The binder covers a largely helical patch on the target, a DUF1330 domain-containing protein from Pseudomonadota. A helix near the target's N-terminus and its flanking loops supply hydrophobic side chains bordered by glutamates, and a helical stretch much later in the chain completes the surface. The structures and binding effects described here all come from computation and have not been measured in a laboratory.

Target sequence: MEEKLEPSENQLAKLISLSIETPLAVLNLFEFNTMANYQSGDPEYATSASEISGQEAFNLYGDVAGKTIEDLGGRVVMQAPTEQILIGNEAANWHAAAIMYFPSRGAFLQMMSDANFQRASRHRKAALKNHYMIHLNGEAFKN

Starting binder: SNNLTGTENEILQAAIKATQLKVMVYKIFIFRYEAKGKGYEDKVKAYKELLAIAQKLLAKLEAMQ

Modelled complex:
């Protein structure tokens, strides 16, 4: 089974082959589920707590992720809902975009290994039908 | 007291950073494969053993600073 909402082992290996001390930014494209899709291992599964929209589940994740990003010296550079695909394949269903900045690739990996962030990731996985995370050089975002 | 030369300290810091990376990556995979559950028990066990080794090494390296 391929990873849909997590980096593959090869994608992580490529990330750590680069200098962990240089800044990292990520461009995110999100497609939300209409309703949250919690998995059988999640506390919310088959309970009234799972009866929320994908957007609402994503907000639960975002509260934890936002704090974690700030604690690591990063920031949310921007986030916004989409209005349209102005150029490109209009069959794509991207509902939102966001850019996050981390002062280093190591800080990003520290977030991914953080226990609170890992537990909150169940909300992100329940929220998302599709997700692109595009690794950008963070030097332009150091402000 | 620790009297490492400049070069020795550079090598030590590189080893610490490399070991910290291993710790972070092993934690990521442990969480992932525990979440997948059945069929991944051997992977979880292997990464937990690697994590324990990396954490012991990291503690030793940090004590040399």
């Amino acid at each position: 089974m391929e990873e849909k909402l997590e980096p593959s082992e090869n994608q992580l290996a490529k990330l750590i082959s680069l200098s962990i001390e240089t800044p990292l930014a990520v461009l995110n494209l999100f497609e939300f589920n209409t309703m949250a899709n919690y998995q059988s291992g999640d506390p919310e599964y088959a309970t009234s707590a799972s009866e929320i929209s994908g957007q609402e589940a994503f907000n639960l994740y975002g509260d934890v992720a936002g704090k974690t990003i700030e604690d690591l010296g990063g920031r949310v550079v921007m986030q916004a809902p989409t209005e349209q695909i102005l150029i490109g394949n209009e069959a794509a269903n991207w509902h939102a975009a966001a850019i996050m900045y981390f002062p280093s690739r190591g800080a990003f990996l520290q977030m991914m290994s953080d226990a609170n962030f890992q537990r909150a990731s169940r909300h992100r996985k329940a929220a998302l039908k599709n997700h692109y995370m595009i690794h950008l050089n963070g030097e332009a975002f150091k402000n | 007291s620790n009297n490492l030369t400049g070069t020795e300290n550079e090598i030590l810091q590189a080893a610490i950073k490399a070991t910290q990376l291993k710790v972070m990556v092993y934690k990521i995979f442990i969480f992932r494969y525990e979440a997948k559950g059945k069929g991944y028990e051997d992977k979880v066990k292997a990464y937990k053993e690697l994590l324990a080794i990396a954490q012991k090494l990291l503690a030793k390296l940090e004590a040399m600073q």

The binder lays its first helix across this patch, with L21, M24, V25, I28 and F29 forming a nonpolar face and K17, R32, Y33 and K36 making polar contacts at either end. Every swap is in the binder. Each mutant is built on and compared with the baseline, the best design so far.

## Mutant 1: positions 28 and 29

The swaps are I to N at position 28 and F to Y at position 29. I28 rests against the target's M112 and S113, and F29 against its E9 and L12. The mutant is predicted to bind far worse, and no reliable complex emerges. Both swaps bring polar groups into a nonpolar face, a likely cost, though their shares cannot be separated here.

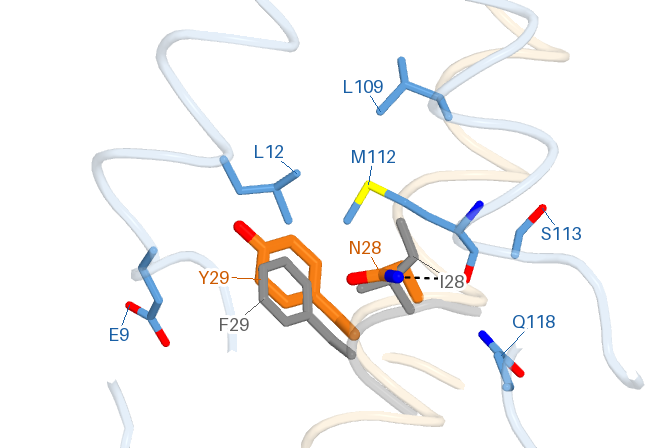
I28N and F29Y near the target's L12, M112 and S113, with old side chains gray, new ones orange and target residues blue. Here and below, any dashes link polar atoms that lie close in one sampled model; the text counts only contacts that most of the models share.

## Mutant 2: positions 17, 27 and 31

This mutant has K to Y at positions 17 and 27, and F to H at position 31. K17 forms a salt bridge with the target's E21. K27 touches target S113 and hydrogen-bonds through its own backbone to target Q118, which F31 also touches. The combination is predicted to be neutral. Y17 meets the target's I20 and bonds to the backbone of its R105 and G106, H31 touches and hydrogen-bonds to Q118, and Y27 has no lasting partner. Gains and losses may cancel.

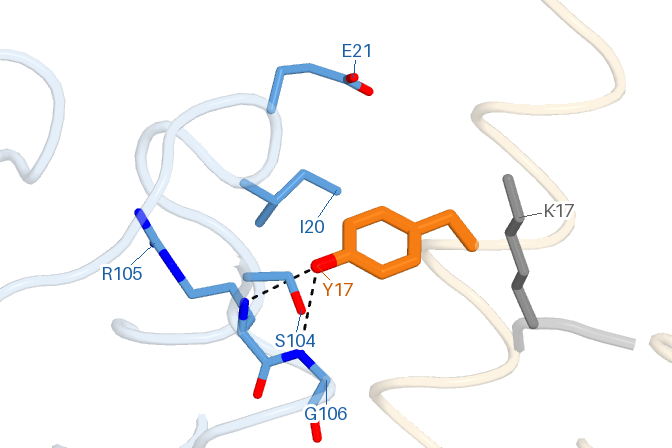
K17Y beside the target's I20, E21, R105 and G106.

## Mutant 3: positions 17, 27 and 28

Here we have K to L at position 17, K to H at position 27 and I to Q at position 28, replacing the residues that meet the target's E21, S113, Q118 and M112. It ranks far worse, with no dependable placement on the target. An amide at 28 is again a suspect, but the other swaps could contribute.

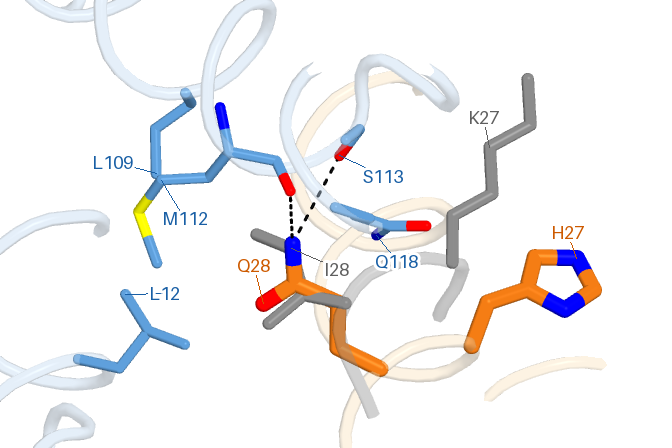
I28Q and K27H near the target's M112, S113 and Q118.

## Mutant 4: position 36

K to W at position 36 replaces a lysine that forms a salt bridge with the target's E3. Predicted binding is about the same. W36 lies against E3, while the binder's K43 pairs with target E9 and its V25 leaves target I16. The original bridge seems dispensable, as exposed ion pairs often are.

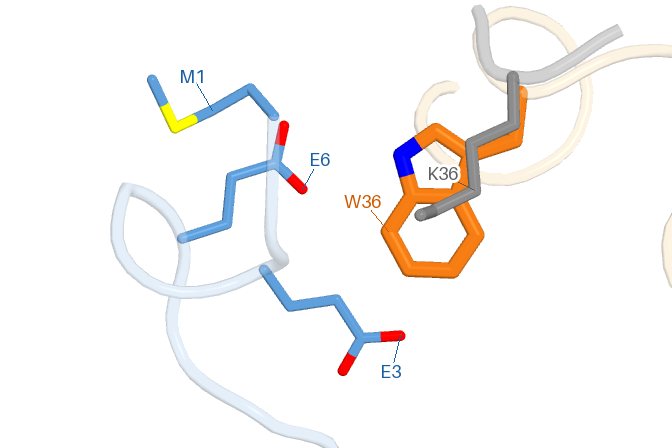
K36W beside the target's M1, E3 and E6.

## Mutant 5: position 27

The swap is K to G at position 27, where the lysine touches the target's S113 and makes the backbone bond to its Q118. This comes out behind in the prediction. G27 only grazes Q118. Since tyrosine lost these contacts in mutant 2 without a net penalty, glycine's poor helix propensity may be the better explanation.

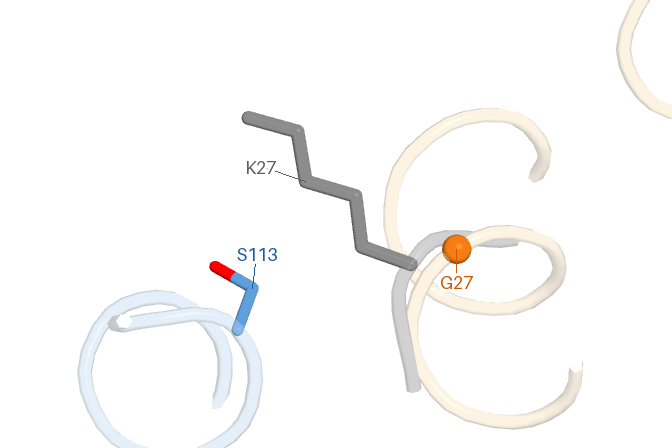
K27G next to the target's S113.

## Mutant 6: positions 21, 32 and 36

The swaps are L to P at position 21, R to L at position 32 and K to T at position 36. L21 sits against the target's I16 and I20, R32 bonds to the backbone of its P7, and K36 pairs with its E3. The mutant ranks about level with the baseline. P21 keeps the leucine's partners, L32 meets target E6 and P7, and T36 reaches target M1. The binder's K43 and Y47 engage target E9, perhaps offsetting losses. Proline usually strains a helix, so I would not generalize from its tolerance here.

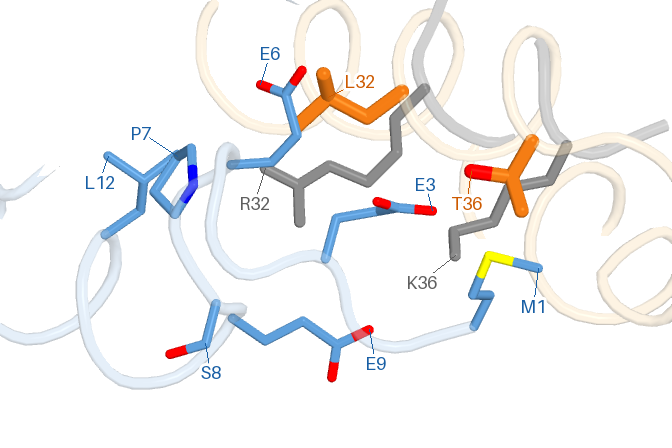
R32L and K36T near the target's M1, E3, E6 and P7.

## Mutant 7: position 21

L to W at position 21 changes the side chain facing the target's I16 and I20. The swap is predicted to be deleterious, and the binder's position becomes uncertain. A rigid indole is probably too bulky for a spot that accepts leucine or proline.

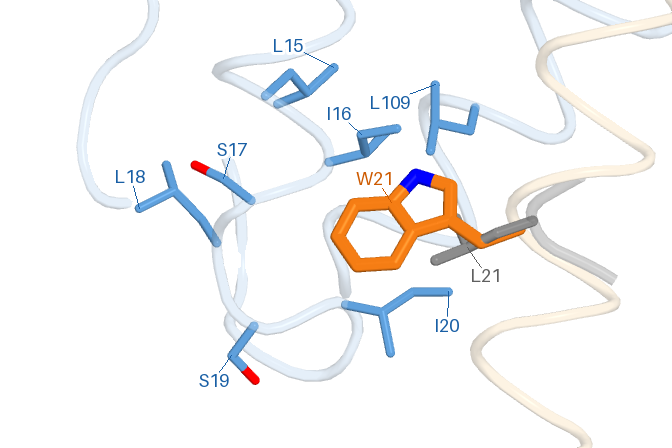
L21W among the target's I16, I20 and L109.

## Mutant 8: positions 21 and 27

L to M at position 21, facing the target's I16 and I20, comes with K to Y at position 27, beside its S113 and Q118. The prediction shows no real change. M21 keeps both isoleucine contacts and adds target L109, while Y27 just brushes S113. Methionine's flexibility probably lets it fit where tryptophan does not.

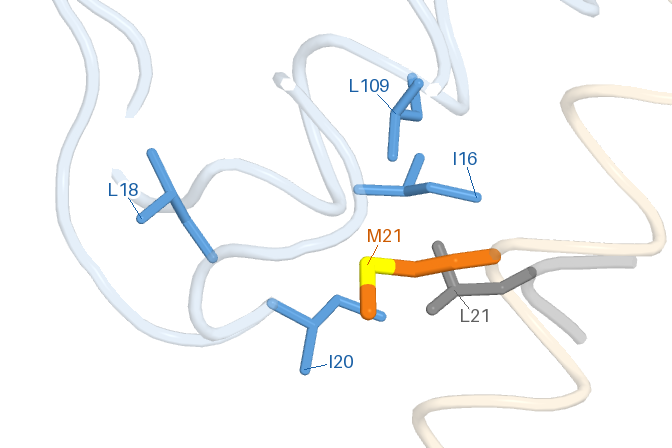
L21M among the target's I16, I20 and L109.

## Mutant 9: positions 27, 32 and 33

This one combines K to N at position 27, R to K at position 32 and Y to R at position 33. The old residues hydrogen-bond to the target's Q118, P7 and E9, respectively. It is predicted to bind far worse, and no trustworthy arrangement is found. With no new contacts to inspect, the cause stays open, although asparagine is a poor helix former.

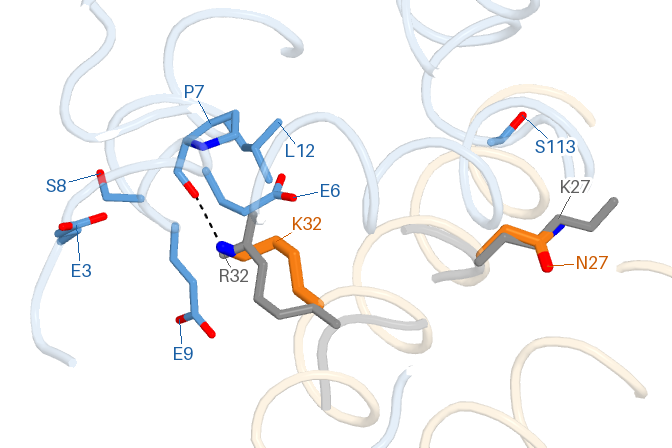
R32K and K27N with the target's E6, P7 and S113.

## Mutant 10: positions 27, 28 and 29

The swaps are K to T at position 27, I to T at position 28 and F to N at position 29. The original residues cover the target's S113, Q118, M112, E9 and L12. The mutant falls far behind in the prediction and has no well-defined docking position. Small polar side chains probably bury too little of this surface, and they also favor a helix less.

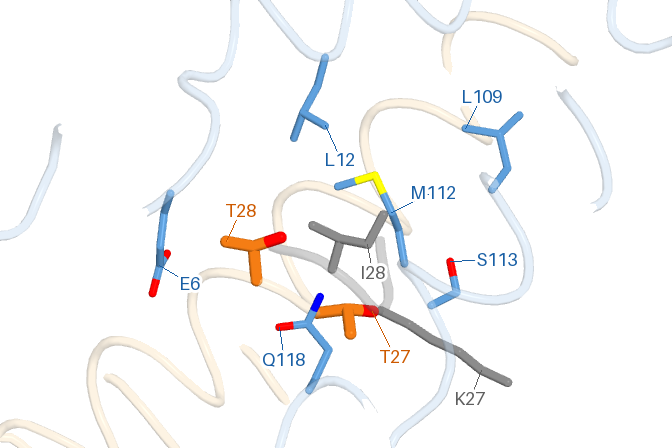
I28T and K27T near the target's L12, M112 and S113.

## Mutant 11: position 28

Now I to N at position 28 appears alone, changing the residue against the target's M112 and S113. It ranks far worse, again without a credible complex. This swap is therefore enough to account for mutant 1, and F29Y cannot be judged. The likely reason is that an amide is costly to bury beside methionine, where isoleucine fits naturally.

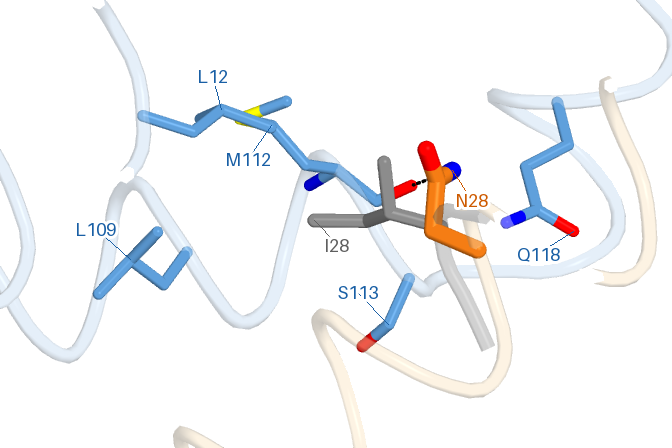
I28N facing the target's L12, L109, M112 and S113.

## Mutant 12: positions 20 and 35

The swaps are Q to K at position 20 and A to D at position 35, where neither old residue touches the target consistently. This mutant is predicted to bind better and becomes the baseline, carrying both forward. D35 forms a salt bridge with the target's K125, and binder K43 pairs with target E9, while K20 stays out of contact. The K125 bridge is the natural explanation, though neither swap is tested alone.

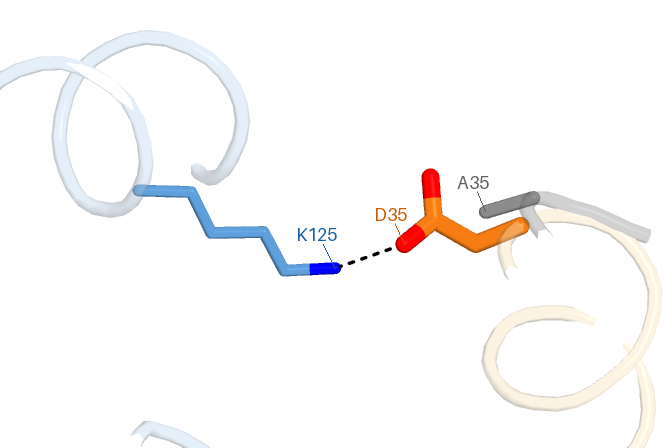
A35D opposite the target's K125.

## Mutant 13: positions 24 and 27

M to E at position 24 is paired with K to I at position 27. M24 lies across the target's L109, Q110 and S113, and K27 makes its backbone bond to target Q118. The pair is predicted to be strongly deleterious. E24 keeps Q110 and S113 but loses L109, and I27 touches S113 without the bond to Q118. A carboxylate is a poor partner for leucine, so I suspect position 24, without excluding 27.

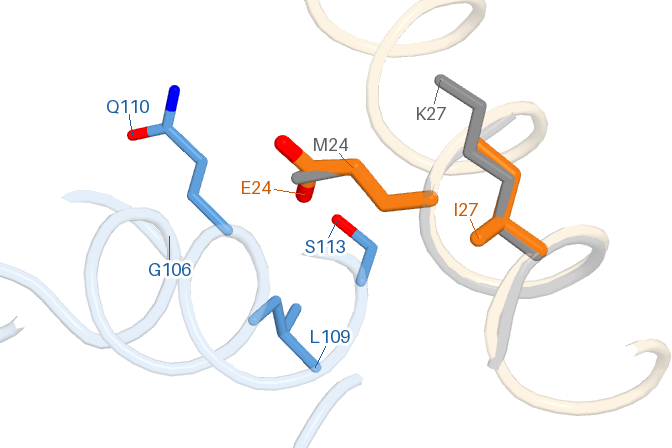
M24E and K27I near the target's L109, Q110 and S113.

## Mutant 14: position 33

Y to E at position 33 replaces a tyrosine that hydrogen-bonds to the target's E9. The mutant comes out ahead in the prediction, and E33 enters the baseline. The glutamate has no stable partner, and the binder's F29 and K43 also lose E9. Meanwhile its K17, V25 and R32 gain contact with the target's I20, I16 and L12, respectively. A small reseating of the helix may help, but the contacts at 33 do not explain the gain.

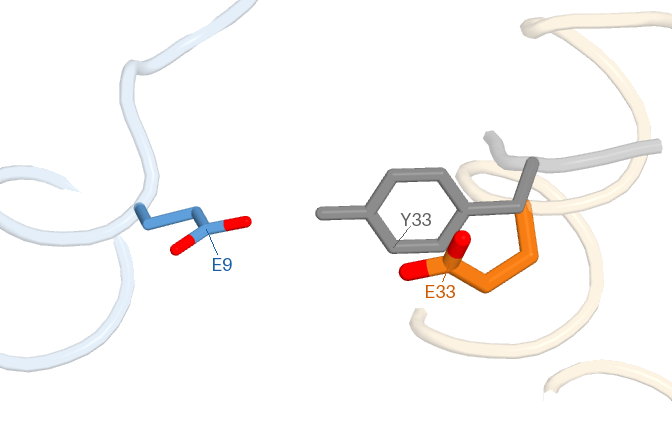
Y33E next to the target's E9.

## Mutant 15: position 31

The swap is F to N at position 31, where the ring lies against the target's Q118. Binding is predicted to be worse. N31 still touches Q118, but the binder's K17 and R32 lose their new nonpolar contacts, and its E33 sits close to the like-charged target E9. The smaller side chain may support the helix's placement less well.

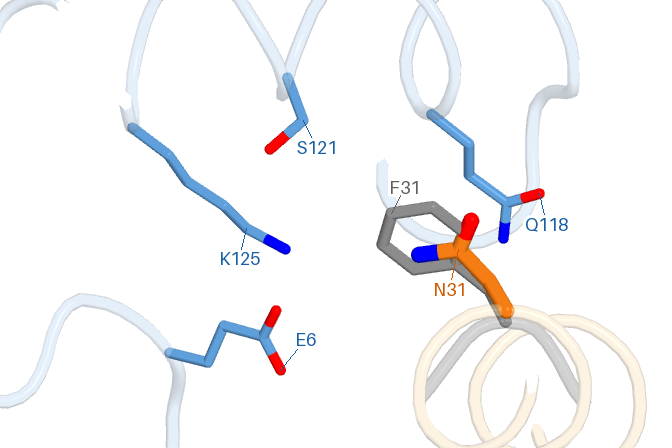
F31N near the target's Q118, S121 and K125.

## Mutant 16: position 31 again

F to L at position 31 puts an aliphatic side chain in place of the ring against the target's Q118. This ranks far worse, and the complex cannot be modelled with confidence. Hydrophobicity alone seems insufficient. With histidine tolerated in mutant 2, the pattern suggests a preference for a flat ring, though it leaves unexplained why leucine fares worse than asparagine.

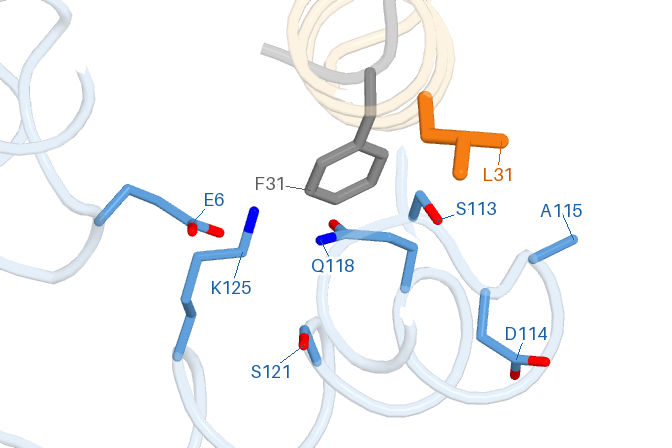
F31L near the target's A115, Q118 and S121.

## Mutant 17: positions 11, 32 and 33

The swaps are I to K at position 11, R to Q at position 32 and E to Y at position 33. I11 and E33 have no regular target partners, while R32 touches the target's L12 and bonds to the backbone of its P7. The set is predicted to be beneficial, and all three are kept. Q32 lies against target E6, Y33 regains its bond to target E9, and K11 makes no lasting contact. The binder's I28 reaches target L12, and its D35 no longer crowds the like-charged E6. Since removing Y33 helped earlier, its value may depend on its neighbors, and no single swap can take the credit.

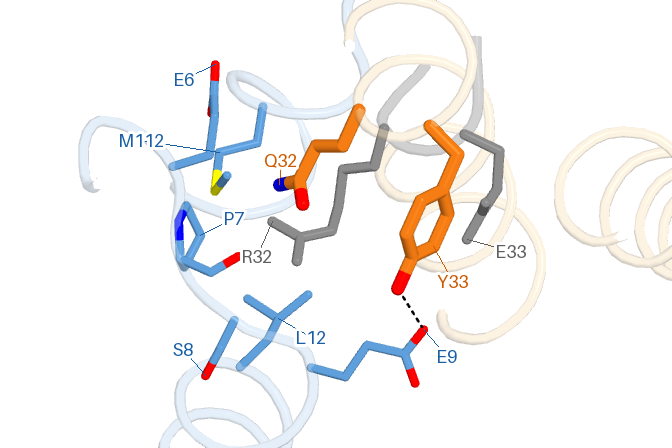
R32Q and E33Y near the target's E6, P7, E9 and L12.

## The resulting design

Mutant 17 is the best design overall: SNNLTGTENEKLQAAIKATKLKVMVYKIFIFQYEDKGKGYEDKVKAYKELLAIAQKLLAKLEAMQ

It differs from the start by I to K at position 11, Q to K at position 20, R to Q at position 32 and A to D at position 35. It is predicted to bind far better than the starting binder, with a confidently modelled interface.

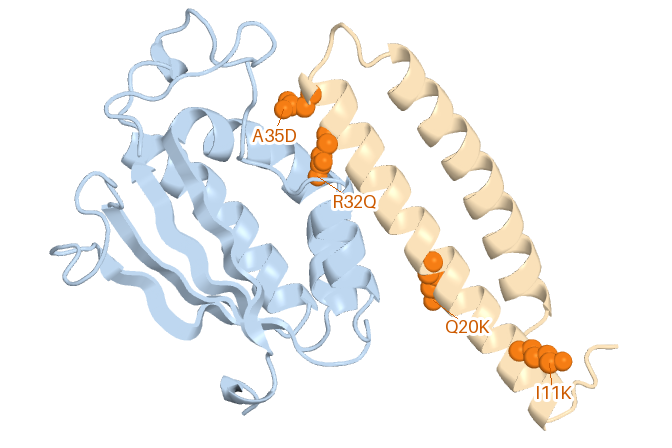
The final complex, with the target pale blue, the binder pale orange and side chains that differ from the start as orange spheres.

## What this target wants

The predictions favor a helix with a nonpolar center. The firmest case is the binder's I28, against the target's L12, M112 and S113: every mutant with a polar residue there ranks far worse. Position 31 favors a ring against target Q118, with phenylalanine preferred to asparagine or leucine. Position 21 suits leucine or methionine against target I16 and I20, but not tryptophan. M24 over target L109 and F29 over target L12 also look worth keeping, though they are changed only alongside other swaps.

The edges allow more choice. The predictions favor designs with an aspartate at 35 facing the target's K125, and the best has Q32 and Y33 beside its E6 and E9, although tyrosine is not preferred in every background. The salt bridges from binder positions 17 and 36 appear replaceable. What the predictions discourage is glycine at 27, loss of the ring at 31, excess bulk at 21 and, most consistently, polar side chains in the middle of the nonpolar face.